Side-chain changes in a nanobody designed against a plasmid stabilization system protein

Target, a plasmid stabilization system protein from Alphaproteobacteria (possibly a single domain): MTEERFEVELTQGAEDDLETIHVYLAEHRSAEAAESLLDAFLEKIHTLERYPDRGSIPKELETLGIREFRQVLLDPYRLIYRVIGSKVFILVIADGRRDMQALLERRLLAR

Starting nanobody: DVQLQASGGGSVQAGGSLRLSCVASQNFSLSYDMGWYRQVPGSQRERVALIYFNLEYIAGSVEGRFTISRDNAKNSIYLQMNNLKPEDSAVYYCRAFRFGDYWGQGTQVTVSS

Structure prediction before any mutation:
């Protein structure tokens, strides 16, 4: 039986998040730090293509009874995603030390 | 399984241009993260340019001189290399992430003074 594979996609919001983080690291840390984040991100994509169910449910959403999103760490960032059929949609990439409750409600639930 | 074929390398004088091409196999039906890496003997491969999702990466050492592009109808990516310098001499490899990590065989670029 062929191992299940998932197509990973980024929303525009997540693409913007990643670009912002890259620029921040290059300006305030180093080009090497920005490169390392890109490498880690690409490795995380590879993992999500095969094992998207290994991510945890964000506690901020679980306490609201919302269990349709998962997260993995892109340390120190949290990468929030949703699995629909054979696709993984990455919705938010944000520093996990922020007020994540407000951020996640605004980005995932305000529609 | 993805097969990658890189081409377009060669010898050129400093200041010249080359265009590298990388064709993925016909069963490579989705646009995925693809890019170009280069390696000088005795060094590790370094990332030169990458297209991933709707984003692009260009290494600082080649910014303003190299441009990456994609033609999804031909399952191909390209590296336009302008204003080449001797330090750009290397074997250039294309890479694709698609349910795995795939590398082409490489194409030699040699830039003479």
């Amino acid at each position: 039986m062929t191992e299940e594979r998932f197509e990973v996609e980024l929303t525009q919001g997540a693409e913007d998040d990643l670009e912002t983080i890259h620029v921040y690291l290059a300006e305030h840390r180093s080009a090497e730090a920005a490169e390392s984040l890109l490498d880690a991100f690409l490795e995380k994509i590879h993992t999500l293509e095969r094992y998207p169910d290994r991510g945890s449910i964000p506690k901020e959403l679980e306490t609201l009874g919302i269990r349709e999103f998962r997260q993995v760490l892109l340390d120190p960032y949290r990468l929030i995603y949703r699995v629909i059929g054979s696709k993984v949609f990455i919705l938010v990439i944000a520093d996990g030390r922020r007020d994540m409750q407000a951020l996640l409600e605004r980005r995932l639930l305000a529609r | 399984d993805v097969q990658l074929q890189a081409s377009g390398g060669g010898s050129v004088q400093a200041g010249g241009s080359l265009r590298l091409s990388c064709v993925a196999s016909q069963n490579f039906s989705l646009s995925y993260d693809m890019g170009w890496y280069r390696q000088v003997p005795g060094s590790q491969r370094e990332r030169v340019a990458l297209i991933y999702f709707n984003l692009e990466y260009i290494a600082g050492s080649v910014e303003g001189r190299f441009t990456i592009s994609r033609d999804n109808a031909k399952n191909s990516i390209y590296l336009q290399m302008n204003n080449l310098k001797p330090e750009d001499s290397a074997v250039y490899y294309c890479r694709a992430f698609r349910f795995g990590d795939y590398w082409g065989q490489g194409t030699q670029v040699t830039v003479s003074s």

Both chains are numbered sequentially, without an antibody numbering scheme. The target site is an acid-rich helical surface, running from Glu15 to His22 and from Glu35 to Arg50, beside a strand spanning Glu7 to Leu10. Its hydrophobic residues include Leu10, Leu18, Leu38, Leu42 and Ile45. The starting nanobody meets it mainly through CDR2, with contacts also from CDR1, CDR3 and framework Arg47, which forms salt bridges with target Glu35 and Asp39.

All structures and binding effects described here are computed, not measured. Each variant is made from, and compared with, the best design so far, called the working design.

Variant 1 combines L30F, L50M, Y57V and F99N, and predicted binding is much weaker. No reliable pose emerges, so only the old contacts can be read. Binder Leu50 and Tyr57 rest on target Leu38, Tyr57 hydrogen-bonds to target Glu35, and binder Phe99 lies against target Arg5, Phe6 and Glu49. Removing both aromatic rings may cost too much contact surface.

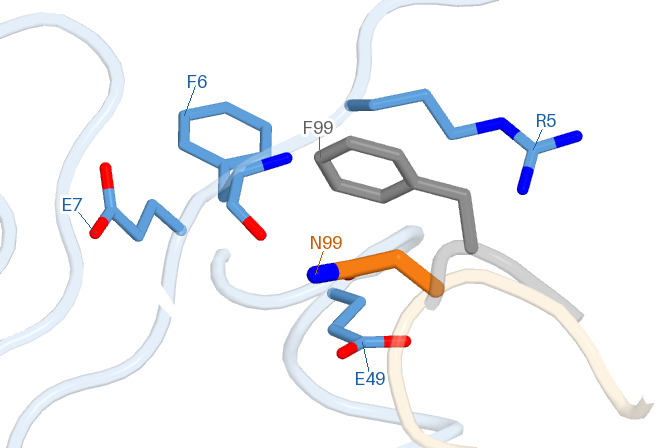
F99N overlaid near target Arg5, Phe6 and Glu49, with the old side chain gray, the new one orange and target residues blue. Each close-up shows one of several predicted models, with close polar atoms joined by dashes; only those that persist from model to model count as bonds in the text.

With L50R, Y52L, F53A and F97Q, variant 2 shows a steep fall in predicted affinity. Its placement is uncertain. In CDR2, Leu50 and Tyr52 cover target Leu38, while Phe53 reaches the target's strand, Phe41 and Ile45. Shrinking the rings and adding a charge plausibly spoils this largely hydrophobic fit.

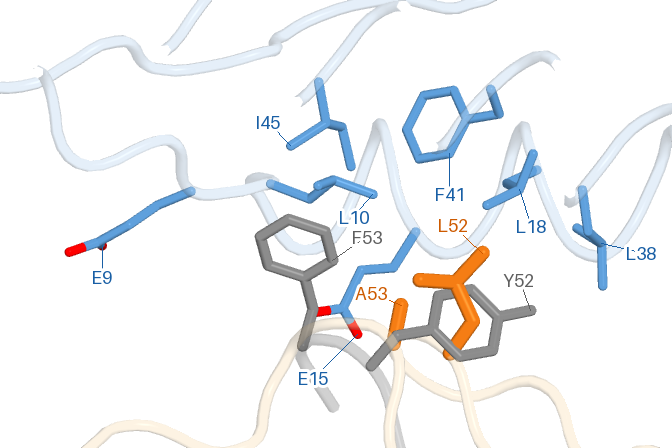
F53A and Y52L beside target Leu10, Leu38, Phe41 and Ile45.

Variant 3 carries L30R, M34L, F97K and R98T, and predicted binding is improved. None of the replaced residues has a steady target contact. In CDR3, the new Lys97 forms a salt bridge with target Glu43 and Thr98 hydrogen-bonds to target Glu49, while binder Asp33 gains a hydrogen bond to target His46. These polar contacts suit an acidic helix, though no single change can be credited. This becomes the working design.

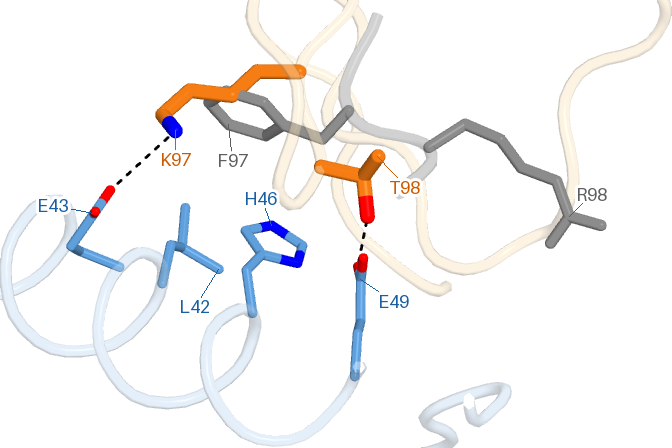
F97K and R98T near target Glu43, His46 and Glu49.

In variant 4, F28M, Y52A and Y57F together make the modelled interaction stronger. Binder Ala52 only grazes target Leu42, where tyrosine covered both it and Leu38. Binder Phe57 gives up the hydrogen bond to target Glu35 and sits against target His22 and Leu38; Met28 makes no steady contact. Although Thr98 loses its hydrogen bond, CDR1 gains a salt bridge from Arg30 to target Glu7 and a hydrogen bond from Tyr32 to target His46. The smaller residue 52 may let the binder settle differently. All three changes are carried forward.

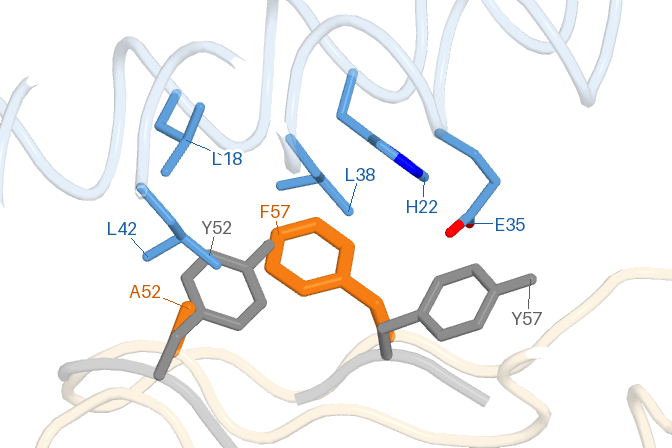
Y57F and Y52A with target His22, Glu35, Leu38 and Leu42.

Variant 5 makes the single change Y32L and leaves predicted binding essentially unchanged. Binder Tyr32 lies on target Ile45 and hydrogen-bonds to target His46 and Glu49, whereas leucine holds no steady contact. New contacts from binder Phe53 to target Leu42 and His46 may compensate. The working design keeps tyrosine.

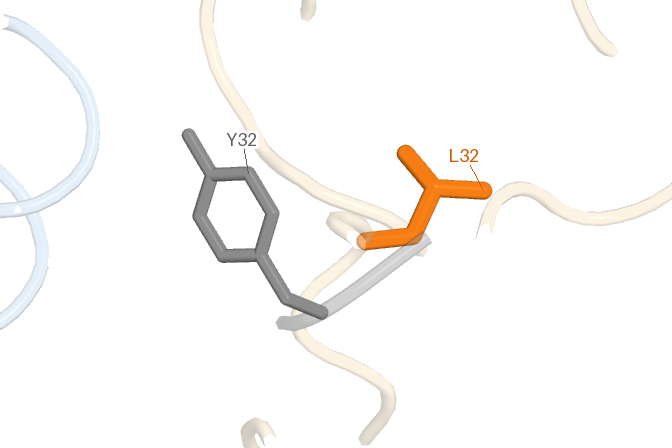
Y32L in an overlay, with no target residue close enough to be drawn.

For variant 6, L55Y alone, predicted binding is greatly reduced. Binder Leu55, in CDR2, nestles against target Glu15, Leu18 and Glu19, and with tyrosine the complex cannot be modelled reliably. The longer, rigid ring probably does not fit against this helix.

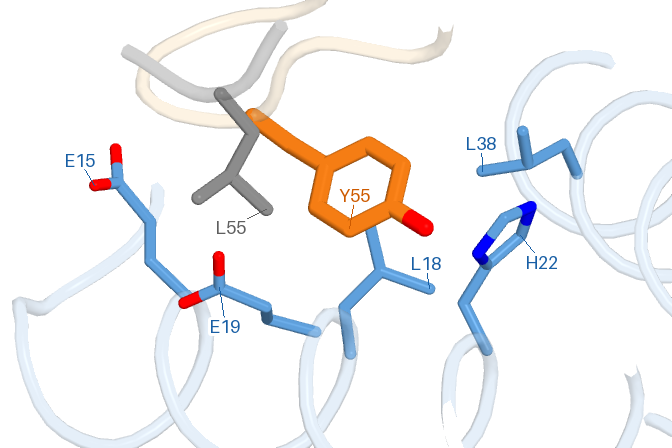
L55Y overlaid near target Glu15, Leu18 and Glu19.

Variant 7 introduces R30L, L34A and K97S, and predicted affinity falls. Binder Leu30 cannot keep the salt bridge to target Glu7. Binder Ser97 replaces lysine's contact against target His46 with a backbone hydrogen bond, and binder Tyr32 leaves that histidine. Losing positive charge opposite an acidic surface is a plausible cause, although Ala34, which has no steady target contact, could also disturb the nanobody's core.

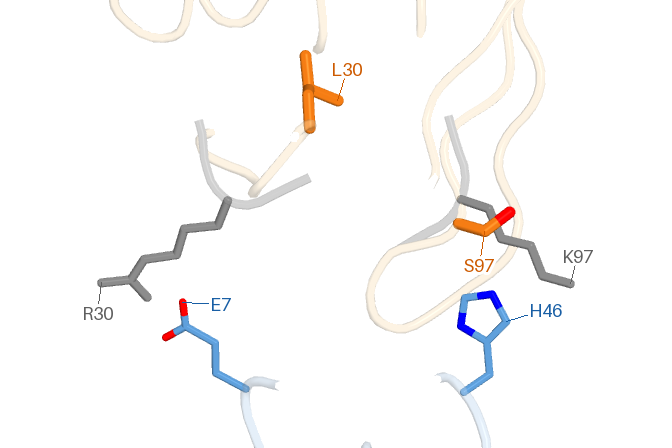
K97S and R30L with target His46 and Glu7.

With F53S, N54D, K97R and F99I in variant 8, the modelled interaction gets far weaker. No dependable pose results. Serine removes the binder ring that covers target Leu10 and Ile45. Binder Asn54 hydrogen-bonds to target Glu15, so aspartate would set one negative charge against another. The CDR3 changes may contribute too.

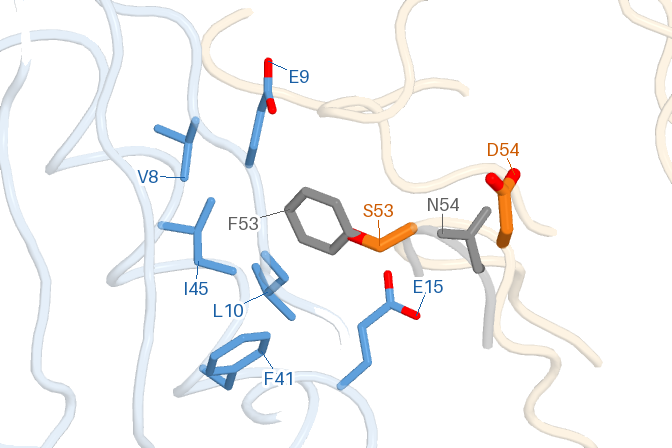
F53S and N54D overlaid near target Leu10, Glu15 and Ile45.

Variant 9 combines R30L, D33N, K97R and F99P, and predicted binding is weaker. Binder Asn33 keeps the hydrogen bond to target His46, and Arg97 forms a salt bridge with target Glu43. However, binder Leu30 loses the salt bridge to target Glu7, and Pro99 only brushes target Arg5 and Glu49, where phenylalanine lay against both. These losses appear to outweigh the new ion pair.

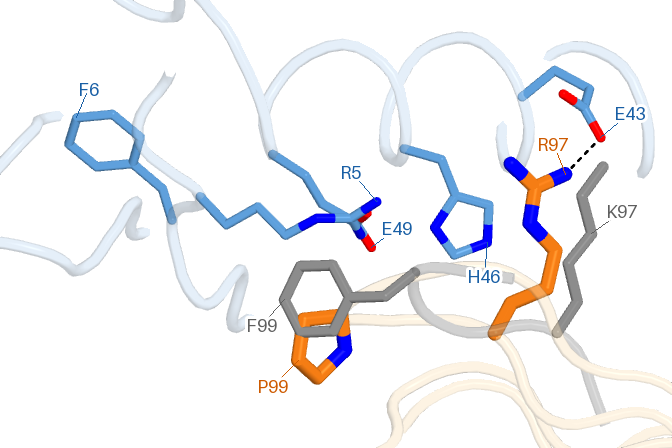
F99P and K97R near target Arg5, Glu43, His46 and Glu49.

Predicted affinity drops sharply in variant 10, which carries R30M, F53Y, L55A and F57W. The nanobody adopts a different pose. Binder Tyr53 moves from target Leu10 and Ile45 to Val23 and Glu27, Ala55 meets target Ala26 and Ala31, and Trp57 hydrogen-bonds to target Glu32. Altering these CDR2 side chains together seems to erase the fit to the original site.

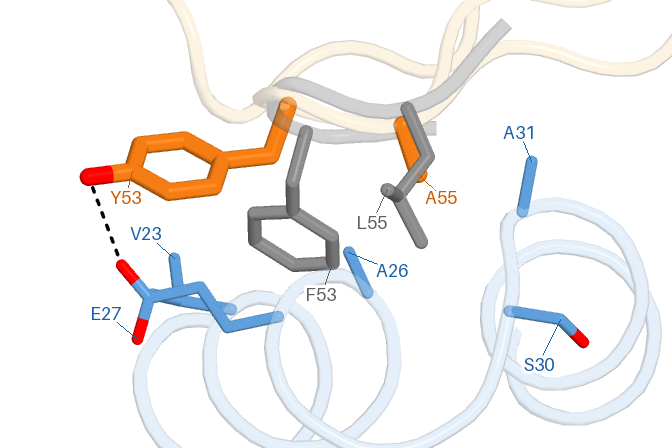
F53Y and L55A overlaid near target Val23, Ala26, Glu27 and Ala31.

Variant 11 makes R30Y, Y32K, D33F and F99R, and predicted binding is much reduced. Binder Phe33 finds hydrophobic partners in target Phe41, Leu42 and Ile45. Yet the hydrogen bonds from binder residues 32 and 33 to target His46 disappear, as does the salt bridge from residue 30 to target Glu7. Binder Arg99 stays with target Arg5 but leaves Glu49. Added hydrophobic contact apparently does not repay these losses.

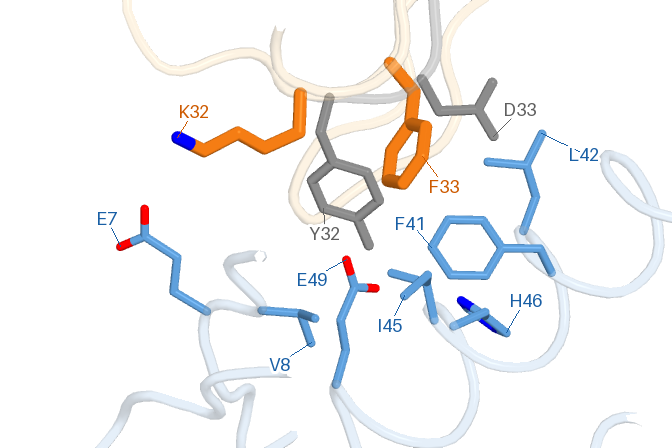
Y32K and D33F with target Glu7, Phe41, Leu42, Ile45 and His46.

In variant 12, the single CDR1 change S31W makes predicted binding stronger. Neither serine nor tryptophan holds a steady target contact. Elsewhere, binder Arg30 comes near the like-charged target Lys87, and binder Leu50 leaves target Leu42. The contacts do not explain the gain, though an effect on loop shape is possible. Trp31 joins the working design.

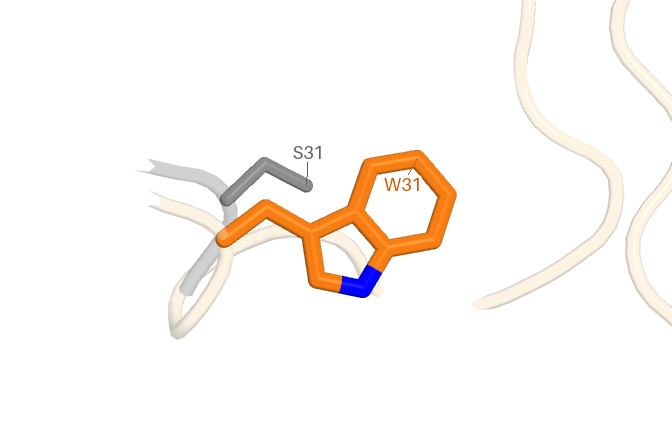
S31W, with no target residue close enough to be drawn.

Variant 13 brings together F53M, L55Y, F57V and K97P, and the modelled interaction gets much weaker. Its pose is unresolved. L55Y was already harmful alone. Here the binder also loses the Phe53 ring along the target's strand, the Phe57 ring against target His22 and Leu38, and the Lys97 salt bridge to target Glu43.

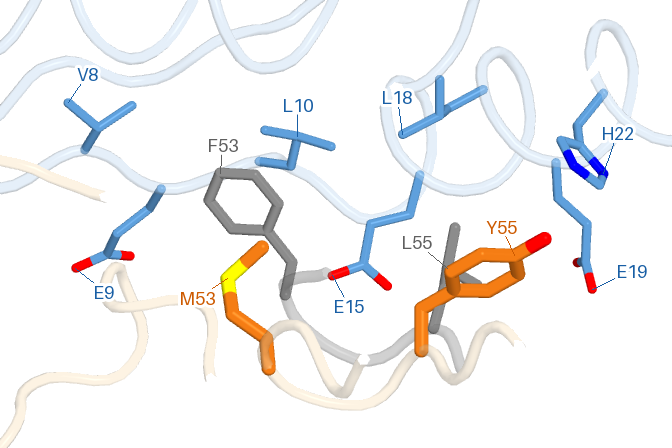
F53M and L55Y overlaid near target Val8, Leu10, Leu18 and Glu19.

For variant 14, with R30Y, L50G, L55K and F99L, predicted affinity falls steeply. The model gives no trustworthy placement. Tyrosine cannot form the salt bridge to target Glu7, glycine leaves no side chain to cover target Leu38, and lysine brings a charge beside target Leu18. Any of these, or the loss of the binder's Phe99 ring, could contribute.

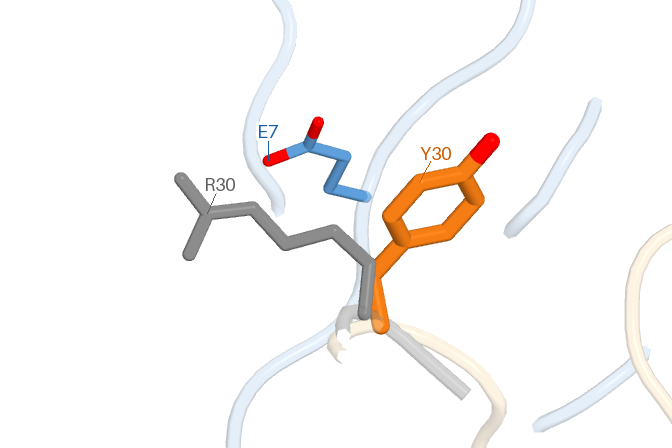
R30Y overlaid near target Glu7.

Variant 15 carries R30S, Y32M and F53S, and predicted binding is far weaker. The pose shifts, and none of the new residues touches the target steadily. Binder Asn54, Leu55 and Lys97 also lose contacts. Since Tyr32 was replaceable in variant 5, the missing Phe53 ring and Arg30 charge are the likelier causes.

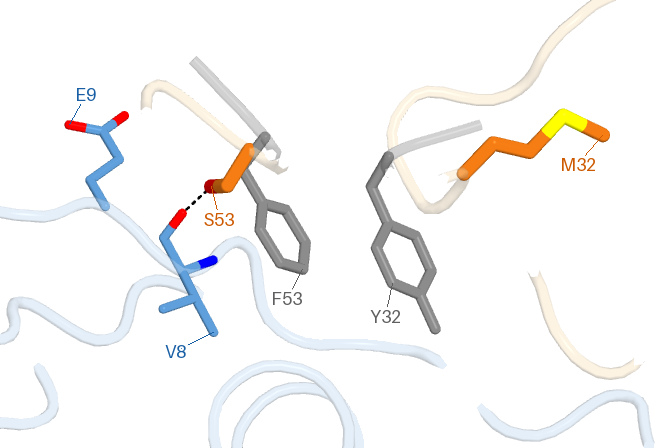
F53S and Y32M overlaid near target Val8 and Glu9.

With F53D, L55M and F99L, predicted binding is severely reduced in variant 16. No pose is well defined. Binder Asp53 would put a negative charge by target Glu9, in a spot otherwise lined by Val8, Leu10 and Ile45. Binder Leu99 also offers target Arg5 and Glu49 less surface than phenylalanine does.

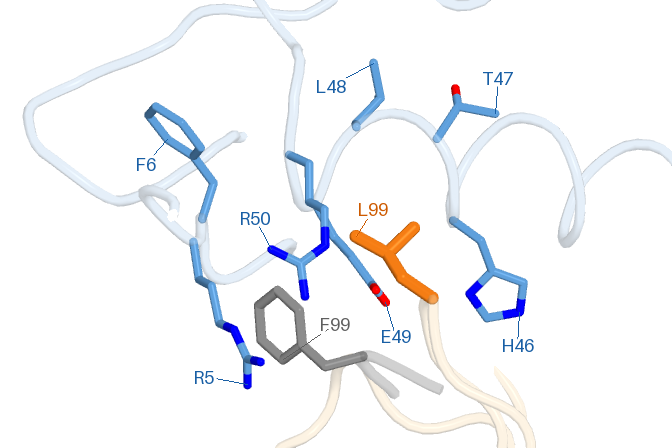
F99L overlaid near target Arg5, Phe6 and Glu49.

Variant 17 introduces Y32F, F53L and T98L, and predicted affinity falls by a wide margin. The binder's position is again uncertain. Binder Phe32 lacks the hydroxyl for hydrogen bonding to target His46 and Glu49, and the replaced Thr98 only skims that glutamate. Leu53 remains hydrophobic but may be unable to span the gap from the target's strand to Ile45.

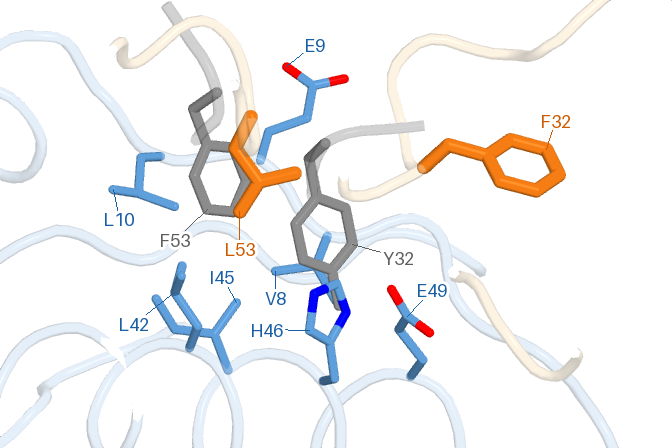
F53L and Y32F with target Val8, Leu10, Ile45, His46 and Glu49.

Variant 18 makes K97T alone, and predicted binding is much weaker. Binder Thr97 hydrogen-bonds to target His46 but cannot replace lysine's salt bridge to target Glu43, and binder Tyr32 loses its hold on His46. New contacts in CDR2 do not make up the difference. A long, positive side chain therefore appears to suit this position.

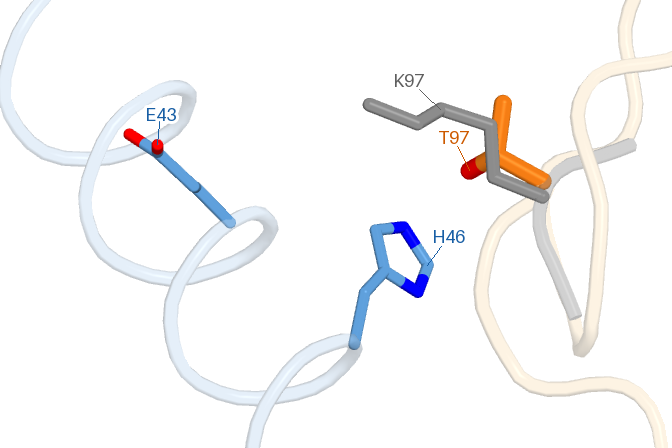
K97T beside target Glu43 and His46.

The best design overall is variant 12, which carries F28M, L30R, S31W, M34L, Y52A, Y57F, F97K and R98T. Its predicted binding is much stronger than that of the starting nanobody, and its interface is modelled with confidence.

Final nanobody: DVQLQASGGGSVQAGGSLRLSCVASQNMSRWYDLGWYRQVPGSQRERVALIAFNLEFIAGSVEGRFTISRDNAKNSIYLQMNNLKPEDSAVYYCRAKTFGDYWGQGTQVTVSS

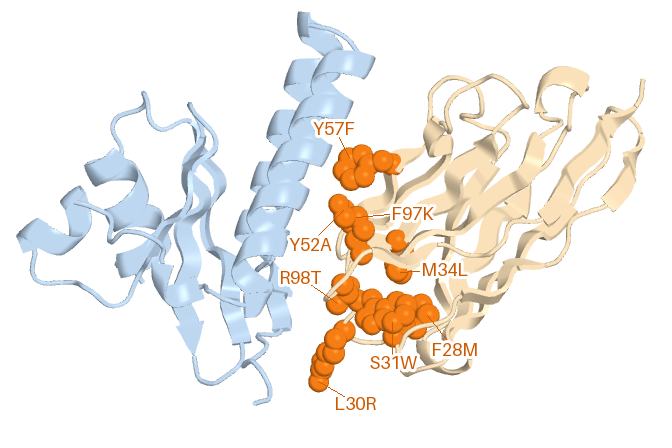
The final complex, with the target pale blue, the binder pale orange and side chains that differ from the start as orange spheres.

The predictions favor a hydrophobic CDR2 flanked by charged and hydrogen-bonding contacts. They favor binder Leu55 against target Leu18, Phe53 between the target's strand and Ile45, Leu50 and Phe57 over target Leu38, and a small residue at 52. Around these, binder Arg30, Arg47 and Lys97 pair with target Glu7, Glu35 and Asp39, and Glu43, respectively. Binder Asn54 and Asp33 hydrogen-bond to target Glu15 and His46, and binder Phe99 covers target Arg5 and Glu49.

Single changes give the clearest guidance: the predictions favor leucine over tyrosine at 55, lysine over threonine at 97 and tryptophan over serine at 31, while position 32 tolerates leucine. Every variant that replaces Phe53, Phe99 or Arg30 has weaker predicted binding, though always alongside other changes. The models thus argue against giving up those rings, removing positive charges that face target glutamates, or placing acidic side chains at 53 and 54.